Designing a minibinder against a Brassicaceae RNase H type-1 domain protein

The target is an RNase H type-1 domain-containing protein from Brassicaceae, possibly one domain of a longer chain. Its site combines helices bearing aromatic and aliphatic side chains with neighboring strands, loops and a few charged groups.

Target sequence: MVKPGGDREGVHEERLVSWLPPLVSWTKLNTDGASRGNPGLAAAGGVLRDGDGRWIGGFALNIGRCNAPMAELWGLYYGLCIAWEKGITRLEVEVDSLMVVGFIKTGICDTHPLSSLVHLCHGFLMKDWEVRIAHVYREANHLADGLANYAFTLPLGLHTFDSVPLDLLSVLRDNECGNSVSRHVRV

The starting design is a 65-residue minibinder: MTEEDRRALERVYRETLDIAENEDEREELRLVGEVLAESDDPEDQLEFLKSHKRILARRVARRRQ

Backbone model:
């Protein structure tokens, strides 16, 4: 659709960004990785929500130490695992790392340090379900980011949640209501 | 790490490996092992390994339905 006129030189506009619920009968997985240093202490988190934005499940993963791309991939990997184990058959996946989306969509050299984890993710993506993966802005990925940062307070390993941790309830509710965050983008 | 701690970790690792039914699942466990190596705390190591075992067991059970 053509936008109404605009100034081409130095043009930018405020764009409202919000988490969007998945298509009807689909489930949406949002994942995020976090690190304190690169490499450094690392964690990941993810959340599954239905078409009304209601919590289906979530996780926090304390990884110990790794680099940022590896943390993102661990988050995606366990998110896919959990979605599959819950019997989900139609999955939208969103991550805020263009690098990770690129590795998943275009592949990775077998000698790359990330290759084993990318291949494991591909194994899940090729299973008998409908899965779509896309990049989103971090402003639409706040709940996954919150879970990743929450993981730093937890023992090493995977921690799953049948209901949202209390500190993240407001983020879940904001997403359910479609609340937006302002982002300045070039048009 | 005590000998008891080591035996517990080895037991859960072997039990998890016995659950695995394909090469991808065995590689998953190997990668989990790499994360475990970043910790010197046997209780944390065991907790992570048990959590992964539960996920794998559920996956295998679903596959057999």

The binder faces the site with its second and third helices. All structures and effects on binding here are a prediction model's presumably reasonable guesses, not measurements. Each mutant is made from and compared with the best design so far, called the template, and every change is in the binder.

1. Q: Binder Arg59, in helix 3, rests against target Phe124. What does R59P do? A: It is predicted to impair binding, and the mutant cannot be placed reliably on the target. Proline lacks the backbone NH needed for helical hydrogen bonding, so it probably distorts the helix as well as removing the contact.

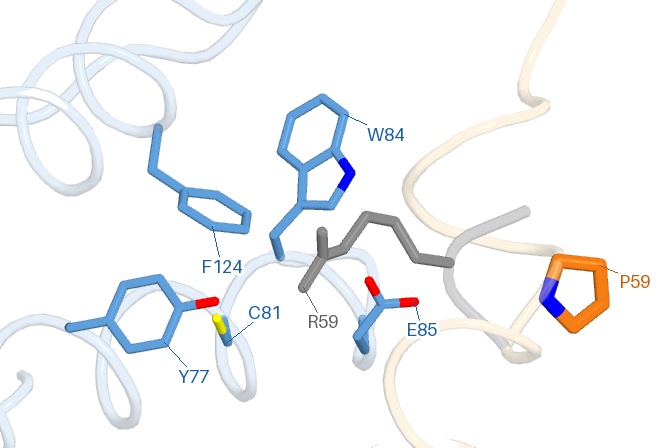
R59P is overlaid on the earlier pose, with the old side chain gray, the new one orange and target residues, including Trp84 and Phe124, blue. Dashes in these pictures mark polar contacts in a single prediction; the discussion ignores those that don't recur across predictions.

2. Q: Binder Glu38, in helix 2, grazes target Arg65. How does E38Y fare? A: Predicted binding is about the same, so the template stays. The tyrosine lies against target Gly64 and Arg65, while binder Arg62 stops resting on target Trp84. The gain and loss may cancel.

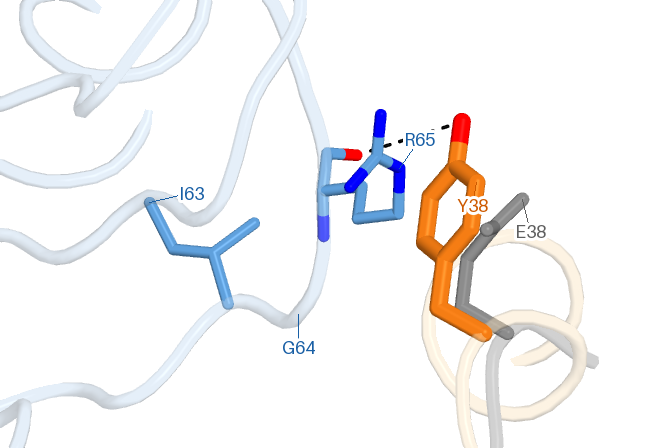
E38Y is shown with target Ile63, Gly64 and Arg65.

3. Q: Binder Arg58, in helix 3, only just reaches target Glu85. What follows from R58Y? A: The calculation has no clear preference, and the change is set aside. Tyrosine makes similarly faint contact with Glu85, so the ring seems to add little. Binder Arg62 loses its hydrogen bond and packing with target Trp84, at no evident cost.

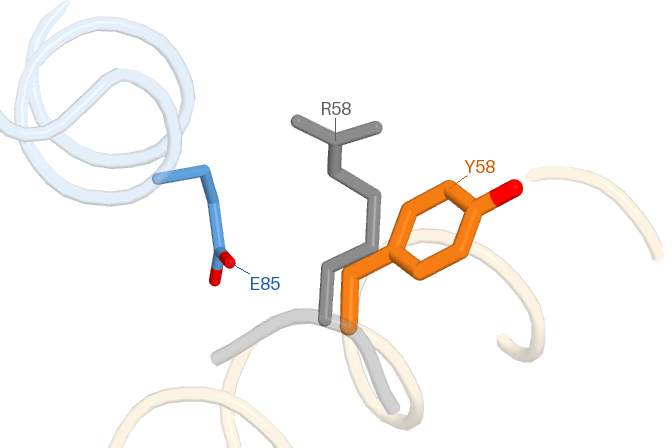
R58Y is shown beside target Glu85.

4. Q: In binder helix 3, Glu47 has no consistent target partner, while His52 hydrogen-bonds to target Tyr78. What happens with E47Y and H52L together? A: The mutant is predicted to bind worse and has no dependable binding orientation. Leucine cannot reproduce the histidine's hydrogen bond, a plausible cause, but the effects of the two changes cannot be separated.

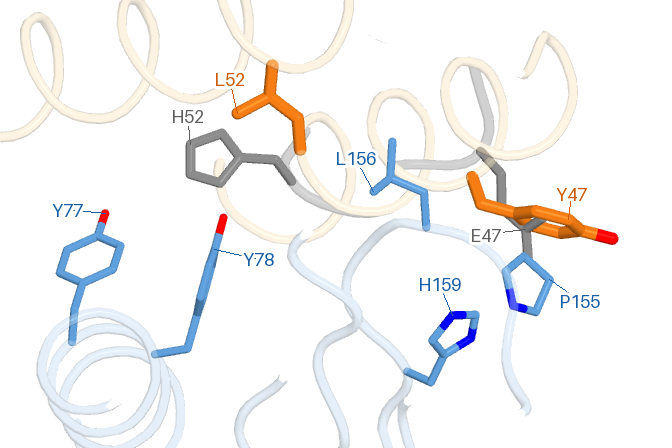
E47Y and H52L are overlaid on the earlier pose near target Tyr78, Leu156 and His159.

5. Q: Binder Ser51, in helix 3, brushes target Leu158. What is the effect of S51L? A: The change is disfavored by the calculation, which leaves the binder's placement uncertain. Leucine may be too bulky where the helix approaches this target strand.

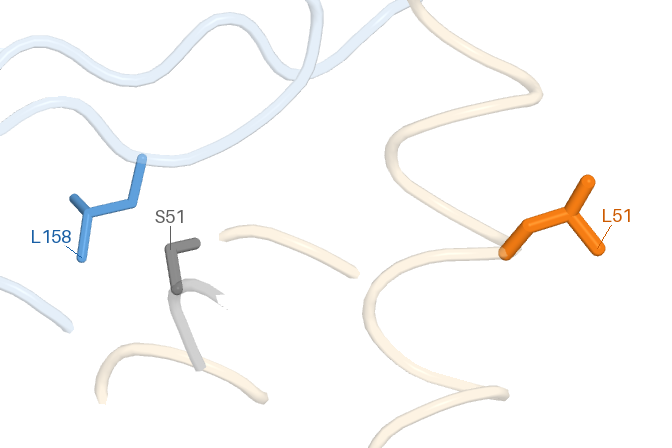
S51L is overlaid on the earlier pose beside target Leu158.

6. Q: Binder Glu28, in helix 2, lies against target Tyr77 and Leu120 and hydrogen-bonds to that tyrosine. What does E28Y do? A: It is expected to reduce affinity, and no trustworthy arrangement of the complex emerges. A carboxylate is a good acceptor for a tyrosine hydroxyl, and a large ring probably cannot reproduce that geometry.

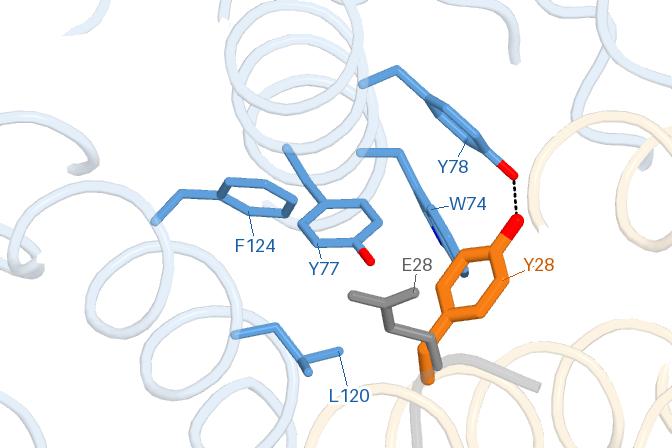
E28Y is shown with target Tyr77, Leu120 and Phe124.

7. Q: Binder Ser39, in the loop after helix 2, has marginal contact with target Leu156. How does S39L fare? A: The modelled interface improves, and this mutant becomes the template. Leu39 merely skims target Arg65, and binder Arg62 loses its interactions with target Trp84, so the contacts do not explain the gain.

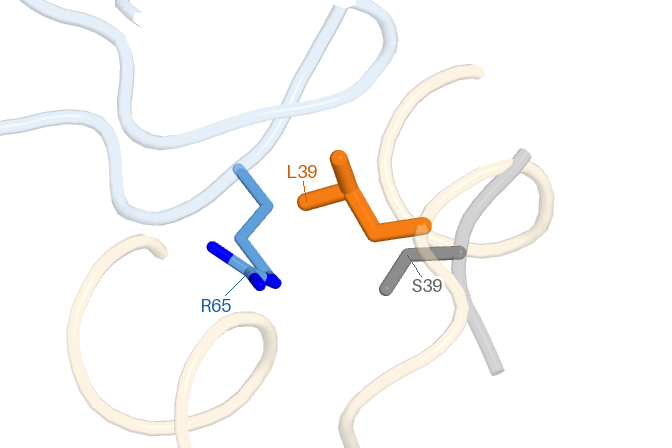
S39L is shown near target Arg65, with the old binder overlaid on the new pose.

8. Q: Binder Glu47 now sits against target Leu156. What follows from E47I? A: It is expected to enhance affinity greatly and is carried forward. Ile47 keeps the Leu156 contact, probably suiting that nonpolar partner better than a charged group does. Elsewhere, binder Glu34 gains a hydrogen bond to target Ser116 and binder Leu36 meets target Trp74, while binder Ser51 loses its packing against target Gly157 and Leu158.

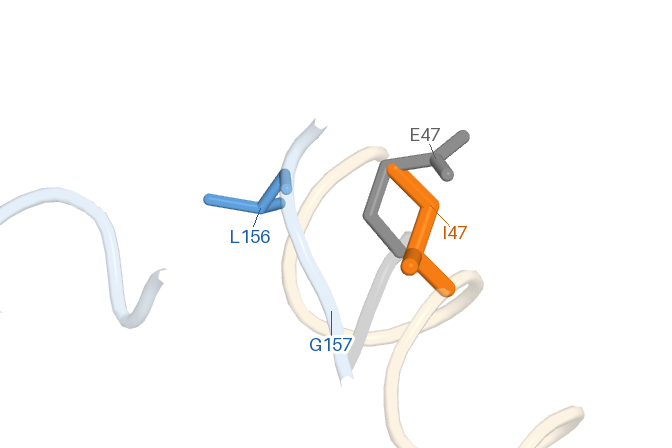
E47I is shown with target Leu156 and Gly157.

9. Q: Binder Val35, in helix 2, nestles against target Trp74, Ser116 and Leu117, and binder Ile47 touches target Leu156. What happens with V35M and I47Y? A: The modelled interface deteriorates sharply. The binder shifts, with Met35 meeting target Ile63 and Trp74, and Tyr47 meeting target Pro155, Leu156 and His159. Other contacts rearrange, and binder Glu28 and Val32 leave target Phe124 and Leu120, respectively. Extra bulk at either changed position may force a poorer fit.

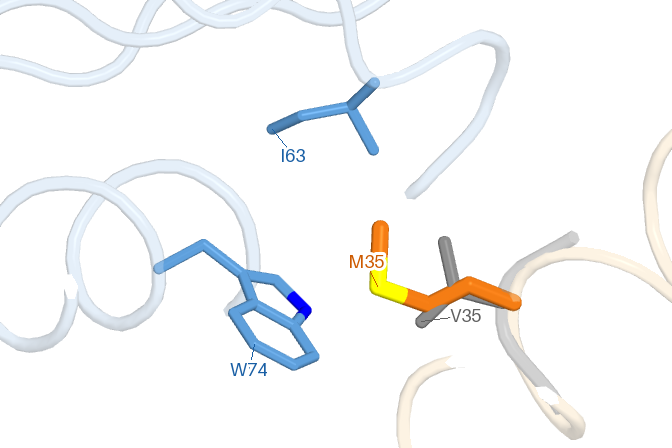
V35M is shown with target Ile63 and Trp74, with the old binder overlaid on the new pose.

10. Q: The template still has Ile47 against target Leu156. What is the effect of I47A? A: The mutant is predicted to bind better and becomes the template. Alanine still reaches Leu156. Binder Asp44 moves from Leu156 to target Gly64 and hydrogen-bonds to the backbone of target Arg65, while binder Ser51 bonds to the backbone of target Leu158. Although binder Leu36 and Phe48 give up some packing, the smaller side chain may let helix 3 settle closer to the target strands.

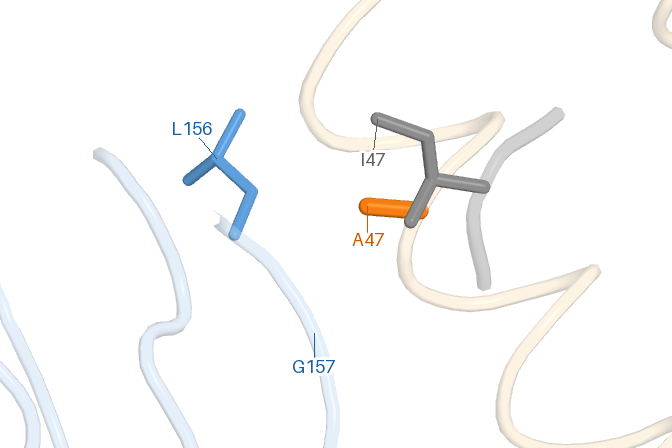
I47A is shown with target Leu156 and Gly157.

11. Q: Binder Glu28 bonds to target Tyr77 and also touches Leu120 and Phe124, while binder Val35 contacts target Trp74, Ser116 and Leu117. How do E28Y and V35A fare together? A: The pair is strongly disfavored by the calculation, with no reliable bound position. E28Y is unfavorable alone in mutant 6, making it the likelier cause, but this mutant does not reveal the contribution of V35A.

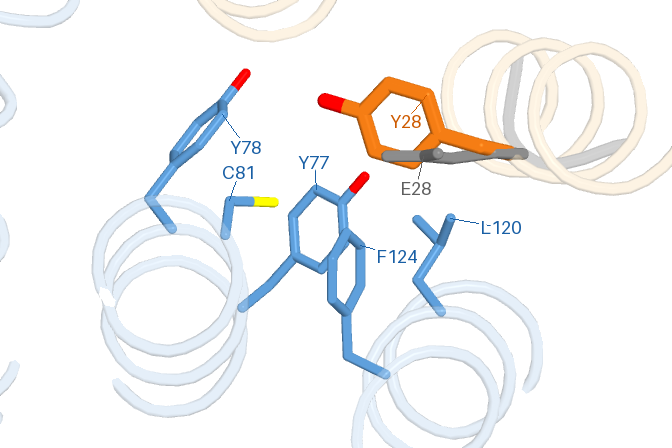
E28Y is overlaid on the earlier pose near target Tyr77, Leu120 and Phe124.

12. Q: Binder Glu28 spans target Tyr77, Leu120 and Phe124. What does E28D, which keeps the charge, do? A: Predicted binding is worse. Asp28 touches only Leu120 and makes no hydrogen bond to Tyr77. Aspartate is one methylene shorter, which suggests that charge is insufficient here without reach.

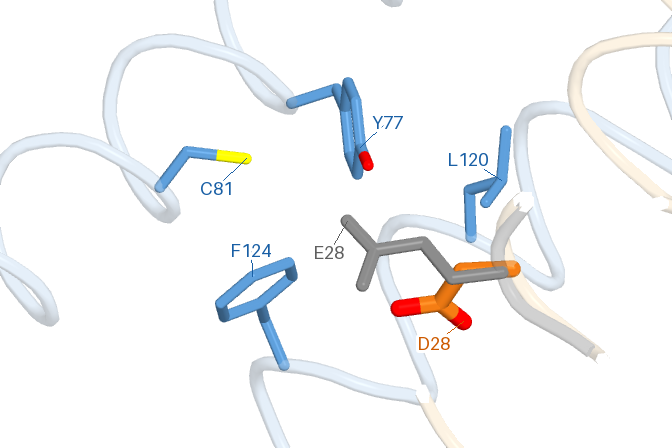
E28D is shown with target Tyr77, Leu120 and Phe124.

13. Q: Binder Leu39 now leans on target Met70, and binder Arg58 forms a salt bridge with target Glu85. What follows from L39A and R58H? A: Together they are expected to reduce affinity. Ala39 has no lasting target contact and His58 scarcely reaches Glu85, although binder Phe48 picks up target Leu61. The lost nonpolar contact, the lost salt bridge or both could be responsible.

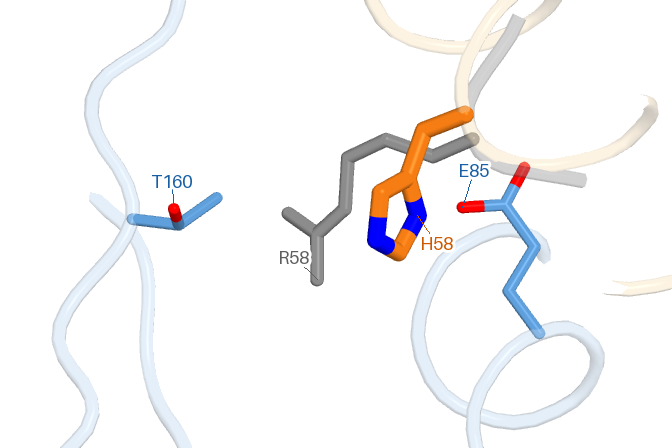
R58H is shown with target Glu85 and Thr160.

14. Q: Binder Glu28 holds its hydrogen bond to target Tyr77, beside Leu120 and Phe124. What happens with E28K? A: The change is predicted to impair binding severely, and the binder finds no convincing placement. Charged lysine cannot accept the hydrogen bond, and nearby target Lys127 may repel it.

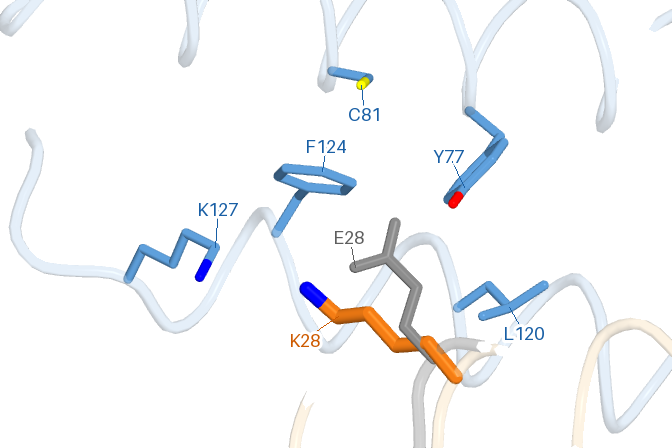
E28K is shown with target Tyr77, Leu120, Phe124 and Lys127.

15. Q: Binder Glu38 lightly brushes target Met70 and Pro113, while binder Leu39 rests on Met70. What is the effect of E38F with L39D? A: The mutant is predicted to bind far worse. Phe38 lies against Met70 and Pro113, but Asp39 leaves Met70 and only grazes target Arg65. Binder Asp44 loses its backbone hydrogen bond to Arg65, binder Glu28 loses packing against target Tyr77, and binder Arg59 approaches the like-charged target Lys127. A carboxylate probably suits the Met70 surface poorly, though Phe38 may share the blame.

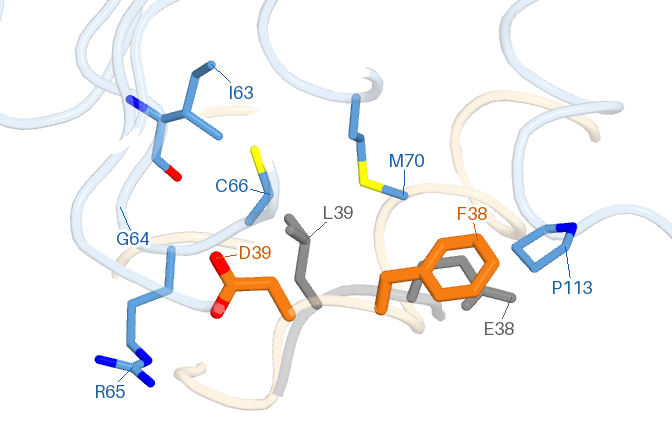
L39D and E38F are shown with target Arg65, Met70 and Pro113.

16. Q: Binder Val35 contacts target Trp74, Ser116 and Leu117, and binder Phe48, in helix 3, also meets Trp74. How do V35A and F48I fare? A: The pair is favored by the calculation and joins the template. Ala35 keeps Trp74 and Leu117, while Ile48 touches both Trp74 and target Ile63. Binder Val32, Leu36 and Asp44 gain contacts with target Tyr77, Trp74 and Ile63, respectively, as binder Ile55 and Arg59 leave target Tyr78 and Phe124. Smaller side chains may let both helices close around Trp74, but neither change can be credited alone.

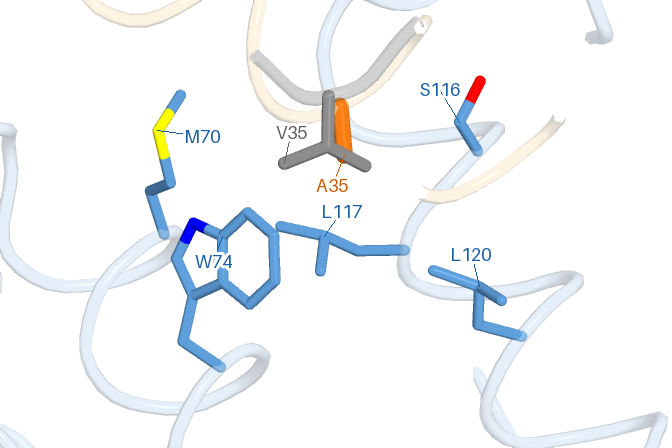
V35A is shown with target Trp74, Ser116 and Leu117.

17. Q: In binder helix 2, Leu36 touches target Trp74, and Glu38 now lies against target Met70 and Pro113. What do L36M and E38Y do? A: Expected affinity is essentially unchanged, and the template stays. Both new side chains keep their predecessors' partners, while binder Asp44 and Ile48 lose contact with target Ile63. The replacements seem tolerated without offering an advantage.

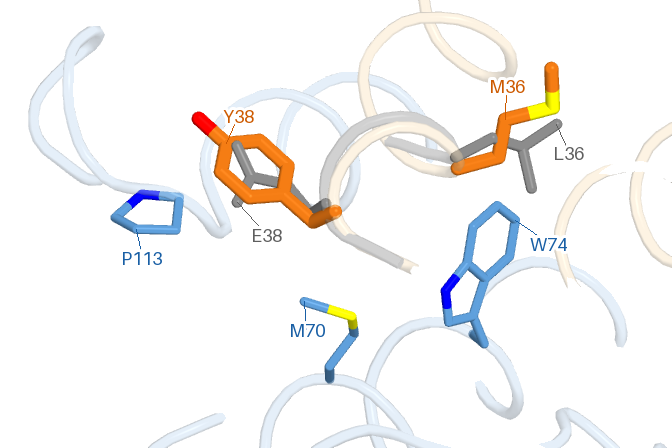
E38Y and L36M are shown with target Met70, Trp74 and Pro113.

The best design overall is mutant 16, which carries V35A, S39L, E47A and F48I relative to the start. It is predicted to bind far better than the starting design, and its interface is modelled with confidence.

Final sequence: MTEEDRRALERVYRETLDIAENEDEREELRLVGEALAELDDPEDQLAILKSHKRILARRVARRRQ

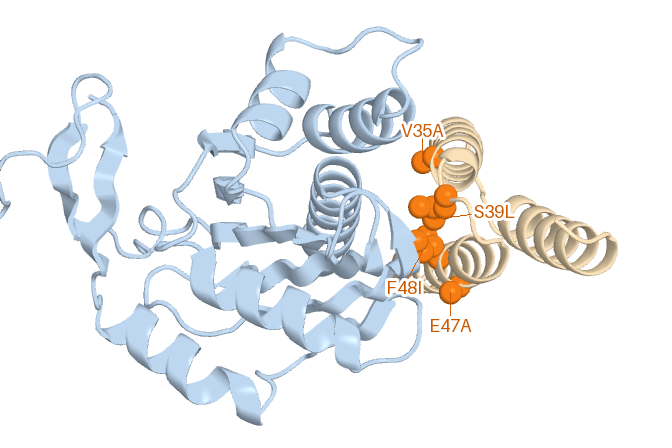
The whole final complex is shown with the target pale blue, the binder pale orange and the side chains that differ from the start as orange spheres.

The predictions favor a compact nonpolar center. Binder Ala35, Leu36 and Ile48 surround target Trp74, binder Leu31 and Val32 cover target Leu120, and binder Ala47 meets target Leu156. At position 47, alanine is preferred to isoleucine, and isoleucine to glutamate. Leucine is the favored choice at loop position 39, although it has no clear target contact in the final model.

Around that center, the predictions favor polar side chains with suitable reach. Binder Glu28, bonded to target Tyr77, has the strongest support. Binder Asp44, Ser51 and Arg54 hydrogen-bond to the target backbone, Glu34 bonds to target Ser116, and His52 to target Tyr78. Binder Arg58 and Arg62 form salt bridges with target Glu85. Most of these roles rest on modelled contacts rather than isolated changes.

The calculations advise against shortening Glu28, reversing its charge or making it aromatic, and against leucine at 51 or proline at 59. Paired changes also cast doubt on added bulk at 35 and 47 and on an acid at 39, while aromatic rings at 38 or 58 bring no predicted gain. This target appears to want modestly sized nonpolar side chains that let the helices sit close, bordered by well-placed hydrogen bonds.